Designing a minibinder against a DUF5069 domain-containing protein

A surface that mixes oily side chains, acidic groups and exposed backbone asks several things of a binder at once: it must cover the nonpolar patches without stranding polar groups away from water. The DUF5069 domain-containing protein from Rubritalea offers such a site, here approached by a 66-residue helical minibinder. All structures and binding outcomes below are model predictions, and experiments might show otherwise.

Target sequence: MAENITFPRSSKDEIDELPYFLRMCHKIRLRAVGELHQDYHKNLGKVLDLYTCQLLKIEYASLVEAIVTQGLDDQGALDWAYENGVKPESPQKDWWCSFARNLGFRDHLSERLADRKKTAGLAHRNDICSFFDFMDAEEGR

Starting binder: HGKRYAELSEEEKEDVREIIREIFRRAKAAGQPPLVAKDKVKEALHKKYPGLTDDEIDQAVGDANQ

Here is the predicted structure of the unmutated complex.
């Protein structure tokens, strides 16, 4: 019962070749129905949520409102983001995707990743090199 | 209310670590994700040591599993 956490989908899942957007939307929907585990609440709209919204030139709060009030599915949310912000194009899209996939590896968040691995009991896992890897591992993927 | 982590005796701190290790051991044996194990730790520790904060429990998890 309490052991059955409904995890957000993987950060690695893509829509229109963008990682993370699907996970961000899933967290929004889970939060809206009271099913998002409390460990995720502190960072809503921050870090990768924020970085994704910056890429798309939208505000996180506006995306939340649109998804919740209009009942947008994943494609609907992406269409809304492109319409209300921008559709990213190569090569900047490619750079952003590489940045997101490698967040925590030899960058300004590497110490935070190491700390998160420790507090999750994953310090021994040398195959976890990014926050994408960490989130999958912490969630049992 | 209850004691904060710094107010625990060394014996109580060792008890906290043993609780954490056992819960993580059982979760790993059962194939459960680490986040589920940590959730079980928070449940167990909030019952036995109600003054511990979530941040203190997170640090204790890191300490116990090293």
């Amino acid at each position: 019962m309490a052991e059955n956490i409904t995890f957000p989908r993987s950060s690695k899942d893509e829509i229109d070749e963008l990682p993370y957007f699907l996970r961000m939307c899933h967290k929004i929907r889970l939060r809206a129905v009271g099913e998002l585990h409390q460990d995720y609440h502190k960072n809503l709209g921050k870090v990768l949520d924020l970085y994704t919204c910056q890429l798309l030139k939208i505000e996180y709060a506006s995306l939340v409102e649109a998804i919740v009030t209009q009942g947008l599915d994943d494609q609907g949310a992406l269409d809304w983001a492109y319409e209300n912000g921008v559709k990213p194009e190569s090569p900047q899209k490619d750079w952003w995707c590489s940045f997101a996939r490698n967040l925590g590896f030899r960058d300004h968040l590497s110490e935070r990743l190491a700390d998160r691995k420790k507090t999750a009991g994953l310090a021994h896992r040398n195959d976890i090199c990014s926050f994408f890897d960490f989130m999958d591992a912490e969630e049992g993927r | 209310h209850g004691k904060r982590y710094a107010e625990l005796s060394e014996e109580e701190k060792e008890d906290v670590r043993e609780i954490i290790r056992e819960i993580f051991r059982r979760a790993k044996a059962a194939g459960q994700p680490p986040l589920v194990a940590k959730d079980k730790v928070k449940e167990a520790l909030h019952k036995k040591y109600p003054g511990l904060t979530d941040d203190e429990i997170d640090q204790a998890v890191g300490d116990a599993n090293q």

The starting design, which is the first lead, sets the beginning of its second helix against target I5, F7, Y40 and E138. Its first and third helices meet the target stretch from T119 to G121.

The first design combines P34->Q and L35->G at the start of helix 2. P34 rests on target L122 and E138, while L35 contacts F7, Y40 and E138 and makes a backbone-to-backbone hydrogen bond with E138. The pair is predicted to bind far worse, and no reliable complex emerges. Losing both a rigid ring and a hydrophobic side chain probably undermines this helix end, though the two effects cannot be separated.

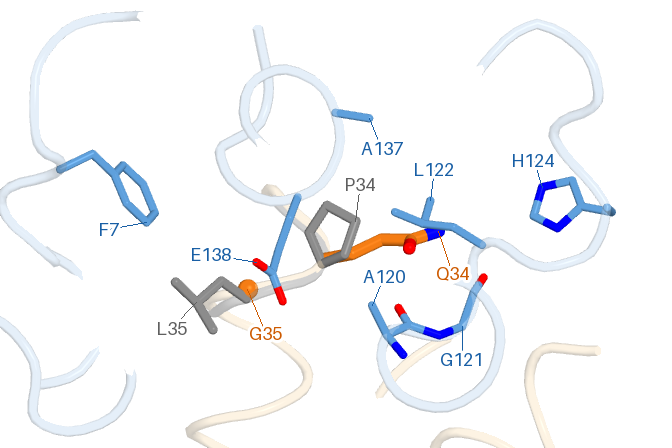
P34->Q and L35->G laid onto the earlier pose near target F7, L122 and E138, with old side chains gray, new ones orange and target residues blue. These views use one predicted model apiece and draw its polar contacts as dashes; a bond that most other predictions lack is treated as absent in the text.

In helix 3, N65->T replaces an asparagine lying against target G121. Predicted affinity is much higher, and this design becomes the current lead. T65 still covers G121, and binder F24 now reaches it too. Glycine has no side chain, so the compact, partly nonpolar threonine may fit its exposed backbone more snugly than an amide does.

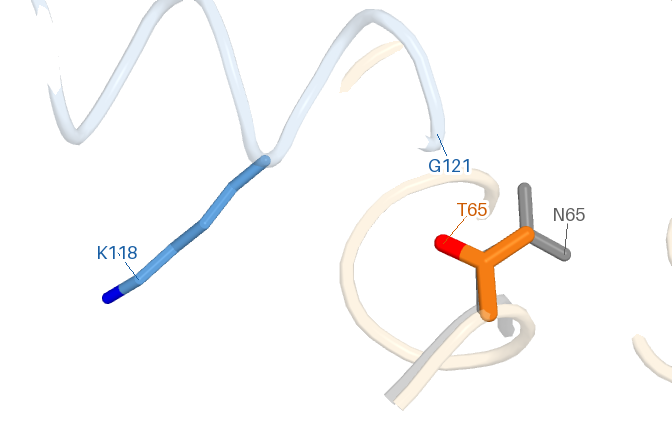
N65->T beside target K118 and G121.

K42->Q changes a helix 2 lysine that forms a salt bridge with target D39. The calculation strongly disfavors it. Glutamine keeps no lasting contact with the target, suggesting that the acid needs a positively charged partner.

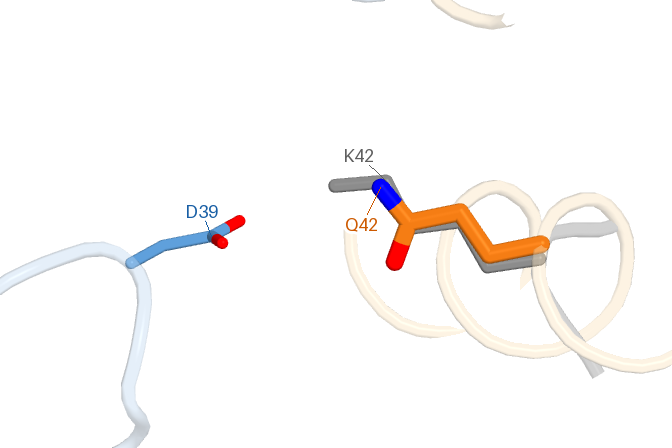
K42->Q opposite target D39.

L35->Y puts an aromatic ring in place of the leucine touching target F7, Y40 and E138. This design is expected to be a much weaker binder, and its placement is uncertain. A rigid, bulky ring may not fit a space that accommodates leucine.

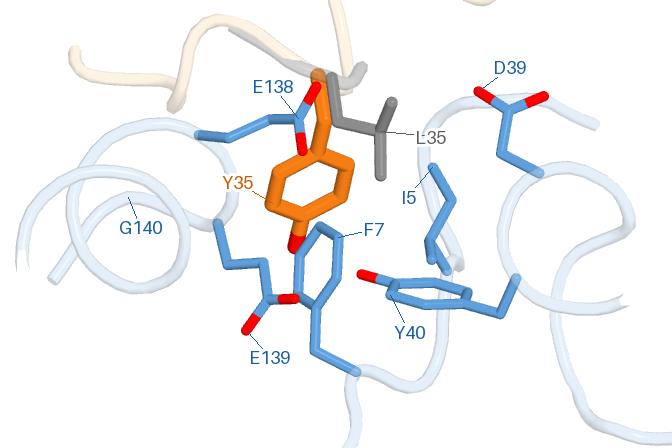
L35->Y laid onto the earlier pose among target I5, F7, Y40 and E138.

Next, P34->R alters the proline against target L122 and E138. Predicted affinity falls sharply, with no trustworthy pose. Although arginine could in principle pair with E138, the compact ring and restrained backbone of proline appear to matter more.

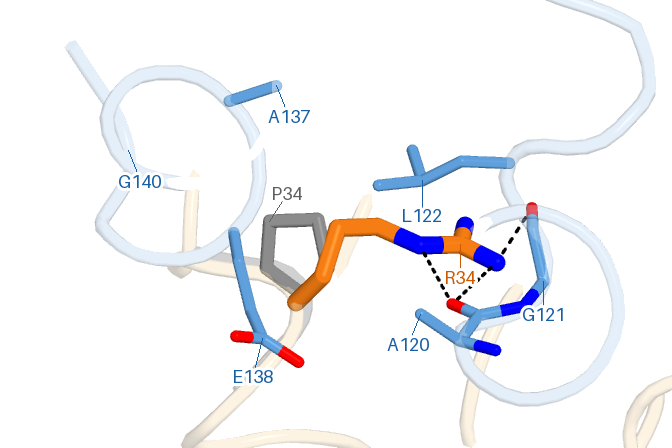
P34->R near target L122, A137 and E138.

P33->G removes the loop proline that lies on target F7, E139 and G140. The design is far inferior by the score, and the model cannot settle on a complex. Glycine offers less nonpolar surface and more flexibility, either of which could loosen the entry into helix 2.

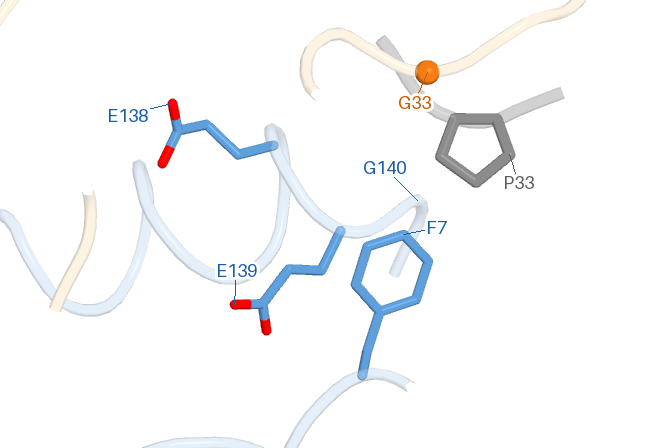
P33->G near target F7, E139 and G140.

Binder D39, in helix 2, touches target A2 and hydrogen-bonds to H37. With D39->S, predicted binding is essentially unchanged, and the current lead stays. Serine hydrogen-bonds to target E3 instead, so one polar contact seems able to stand in for another.

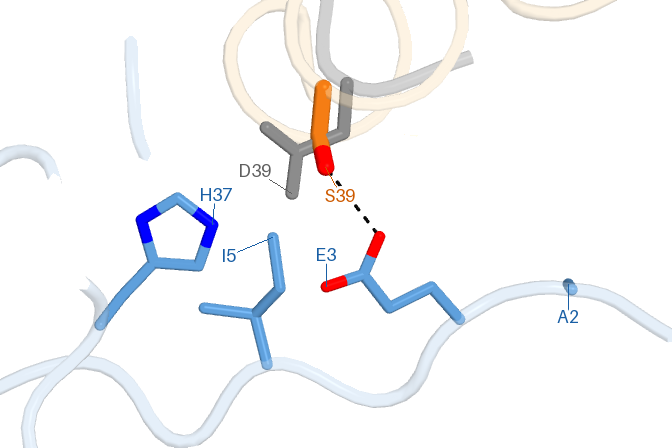
Binder D39->S near target A2, E3 and H37.

L35->V and K38->Y come together in helix 2. The leucine sits against target F7, Y40 and E138, and the lysine donates a hydrogen bond to the backbone of T119. The result is predicted to bind much worse and has no dependable pose. Valine may be too short, or tyrosine may be a poor substitute for the flexible lysine; neither is tested alone.

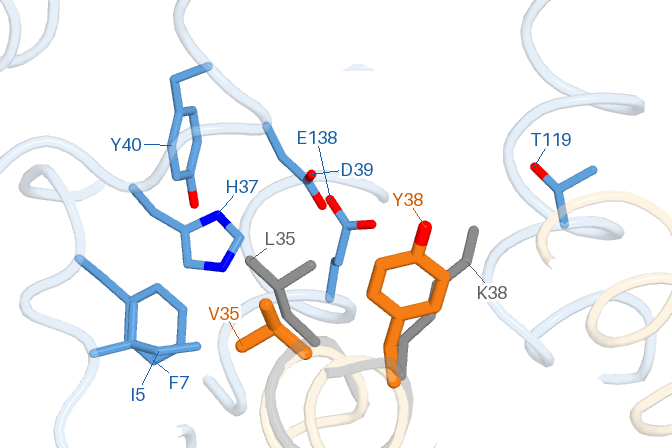
L35->V and K38->Y laid onto the earlier pose near target F7, Y40, T119 and E138.

Another design pairs Q59->E with T65->S in helix 3, where Q59 only grazes target T119 and T65 covers G121. It is heavily disfavored by the calculation. E59 makes no persistent contact, binder F24 loses G121, and S65 turns up at a different patch, hydrogen-bonding to target D39, N43 and E138 and touching Y40. The binder has evidently shifted. The missing threonine methyl or the added negative charge could be responsible, and the new hydrogen bonds do not appear to compensate.

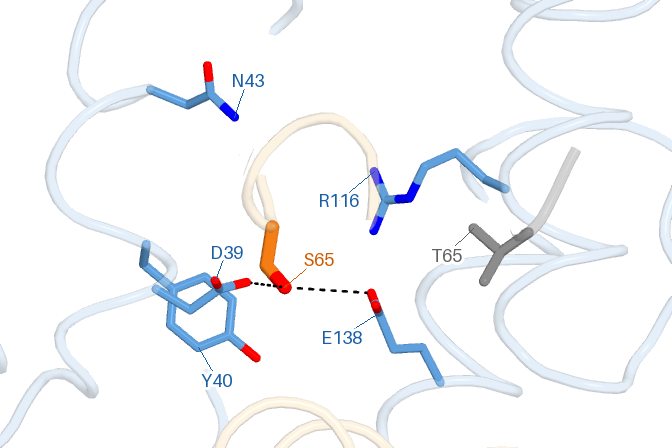
T65->S near target D39, Y40, N43 and E138, with the old binder laid onto the new pose.

L35->Q is combined with V61->I. L35 contacts target F7, Y40 and E138, whereas V61 in helix 3 skims K118 through G121. A much weaker binder is expected, and no convincing complex forms in the model. A polar amide would suit the aromatic patch poorly, but the larger residue at 61 may also contribute.

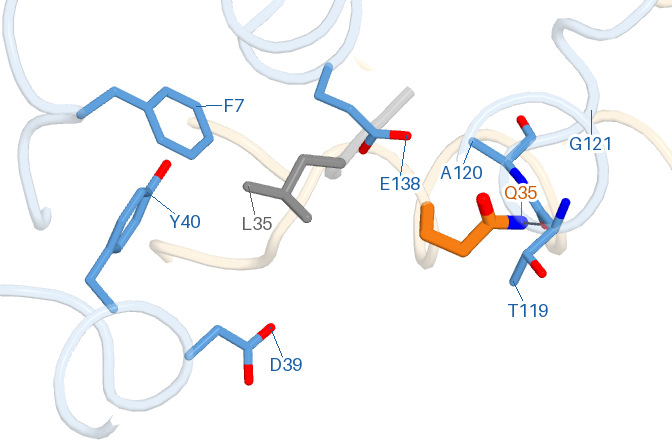
L35->Q with target F7, Y40 and E138.

F24->Y and Q32->K change a helix 1 ring resting on target A120 and G121 and a loop residue that brushes E3. This design is predicted to bind better and becomes the current lead, with both mutations carried forward. Y24 keeps the packing and adds a hydrogen bond to the backbone of A120, while K32 remains at the fringe of E3. Either the hydrogen bond or a loose attraction between opposite charges could explain the gain.

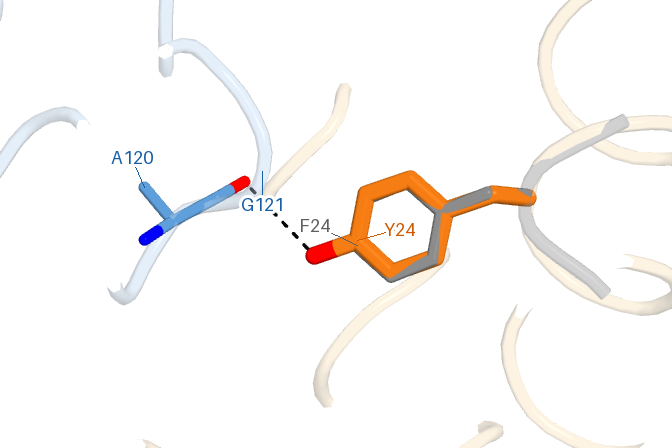
F24->Y against target A120 and G121.

Y24->H then replaces that tyrosine, which covers target A120 and G121 and bonds to the A120 backbone. Predicted affinity is far lower, and the pose becomes unreliable. Histidine is smaller and more polar than tyrosine or phenylalanine, so it probably covers this stretch less well.

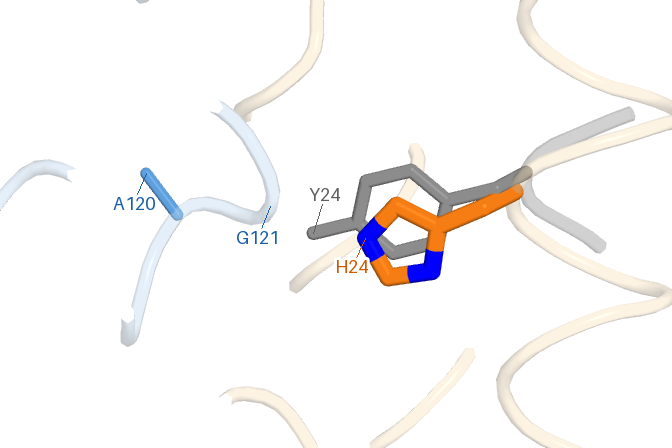
Y24->H beside target A120 and G121.

K42->R changes a lysine that, in the current lead, only just reaches target D39. The design is superior by the score and takes over as the current lead. Arginine forms a salt bridge with target D39, binder D54 gains a hydrogen bond to target Q38, and binder D39 no longer sits close to the like-charged target D39. The longer reach and broad charged head of arginine likely make the pairing easier to maintain.

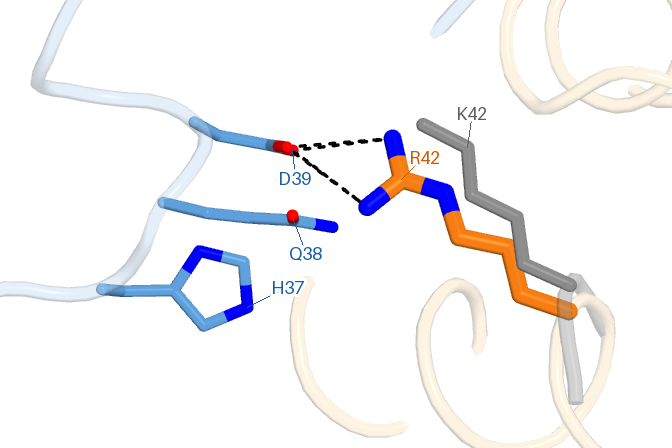
K42->R near target H37, Q38 and D39.

K38->P replaces the lysine bonded to the backbone of target T119. The calculation disfavors it by a wide margin and finds no credible pose. Proline cannot donate that hydrogen bond and, lacking a backbone NH, may also distort helix 2.

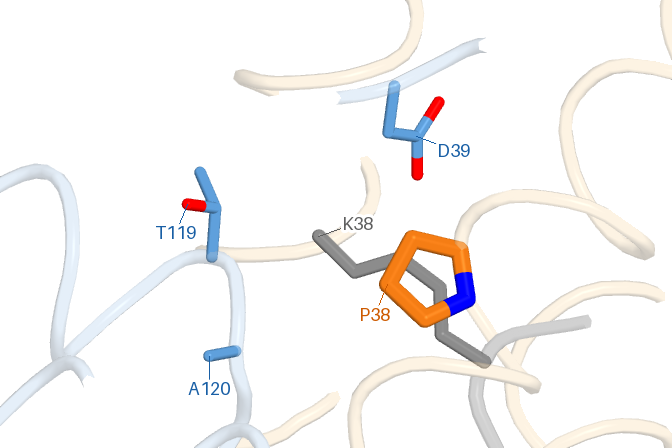
K38->P near target D39, T119 and A120.

Y24->F removes the hydroxyl from the residue that packs against target A120 and G121 and bonds to the A120 backbone. Predicted affinity is about the same, so Y24 is retained. F24 touches both residues only lightly, and the bond from binder D54 to target Q38 disappears. The contacts do not explain why so little changes, but the hydroxyl seems dispensable here, which cautions against crediting it with the earlier gain.

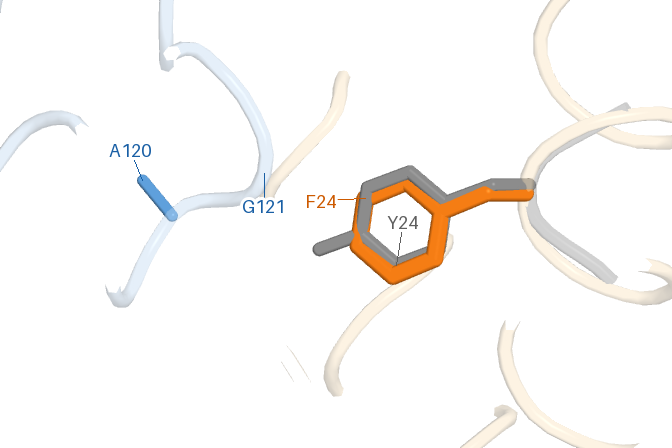
Y24->F beside target A120 and G121.

V61->L enlarges the helix 3 valine that skims target K118 through G121. This design is expected to be a far weaker binder. Leucine makes the same faint contacts, but binder Y24 loses its packing on A120 and T65 loses G121. The extra bulk plausibly pushes these neighbors away from the target.

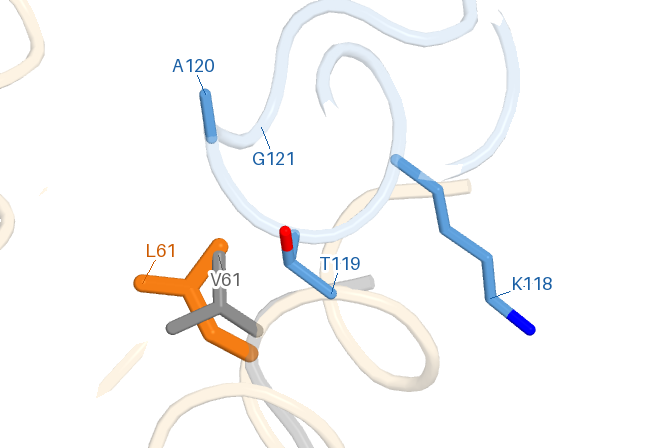
V61->L alongside target K118, T119, A120 and G121.

The best design overall carries F24->Y, Q32->K, K42->R and N65->T. It is predicted to bind far better than the start, and its interface is modelled with confidence.

Final binder: HGKRYAELSEEEKEDVREIIREIYRRAKAAGKPPLVAKDKVREALHKKYPGLTDDEIDQAVGDATQ

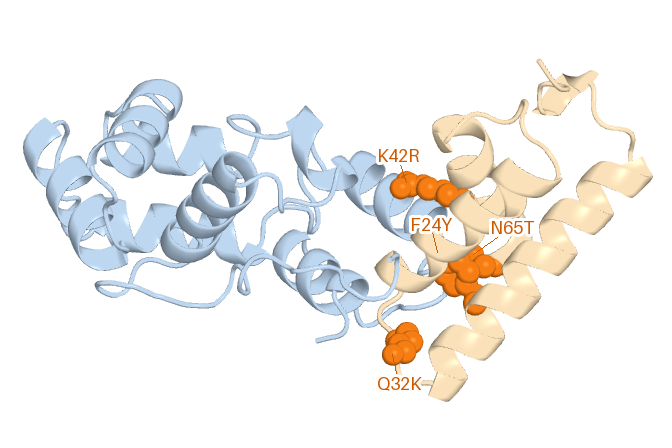
The final complex, with the target pale blue, the binder pale orange and side chains that differ from the start as orange spheres.

For this target, the predictions favor a rigid, nonpolar core of binder P33, P34 and L35 against target F7, Y40, L122 and E138, with the L35 backbone bonded to E138. Every design that alters these three fares much worse. The target stretch from T119 to G121 is best served by a six-membered aromatic ring at binder position 24, threonine at 65, a small valine at 61, and lysine at 38 to bond with its backbone. Target D39 calls for a positive charge at binder position 42, preferably arginine, while binder position 39 accepts aspartate or serine. The calculations argue against replacing the prolines, putting tyrosine at 35, histidine at 24 or proline at 38, neutralizing 42, or crowding 61 with leucine.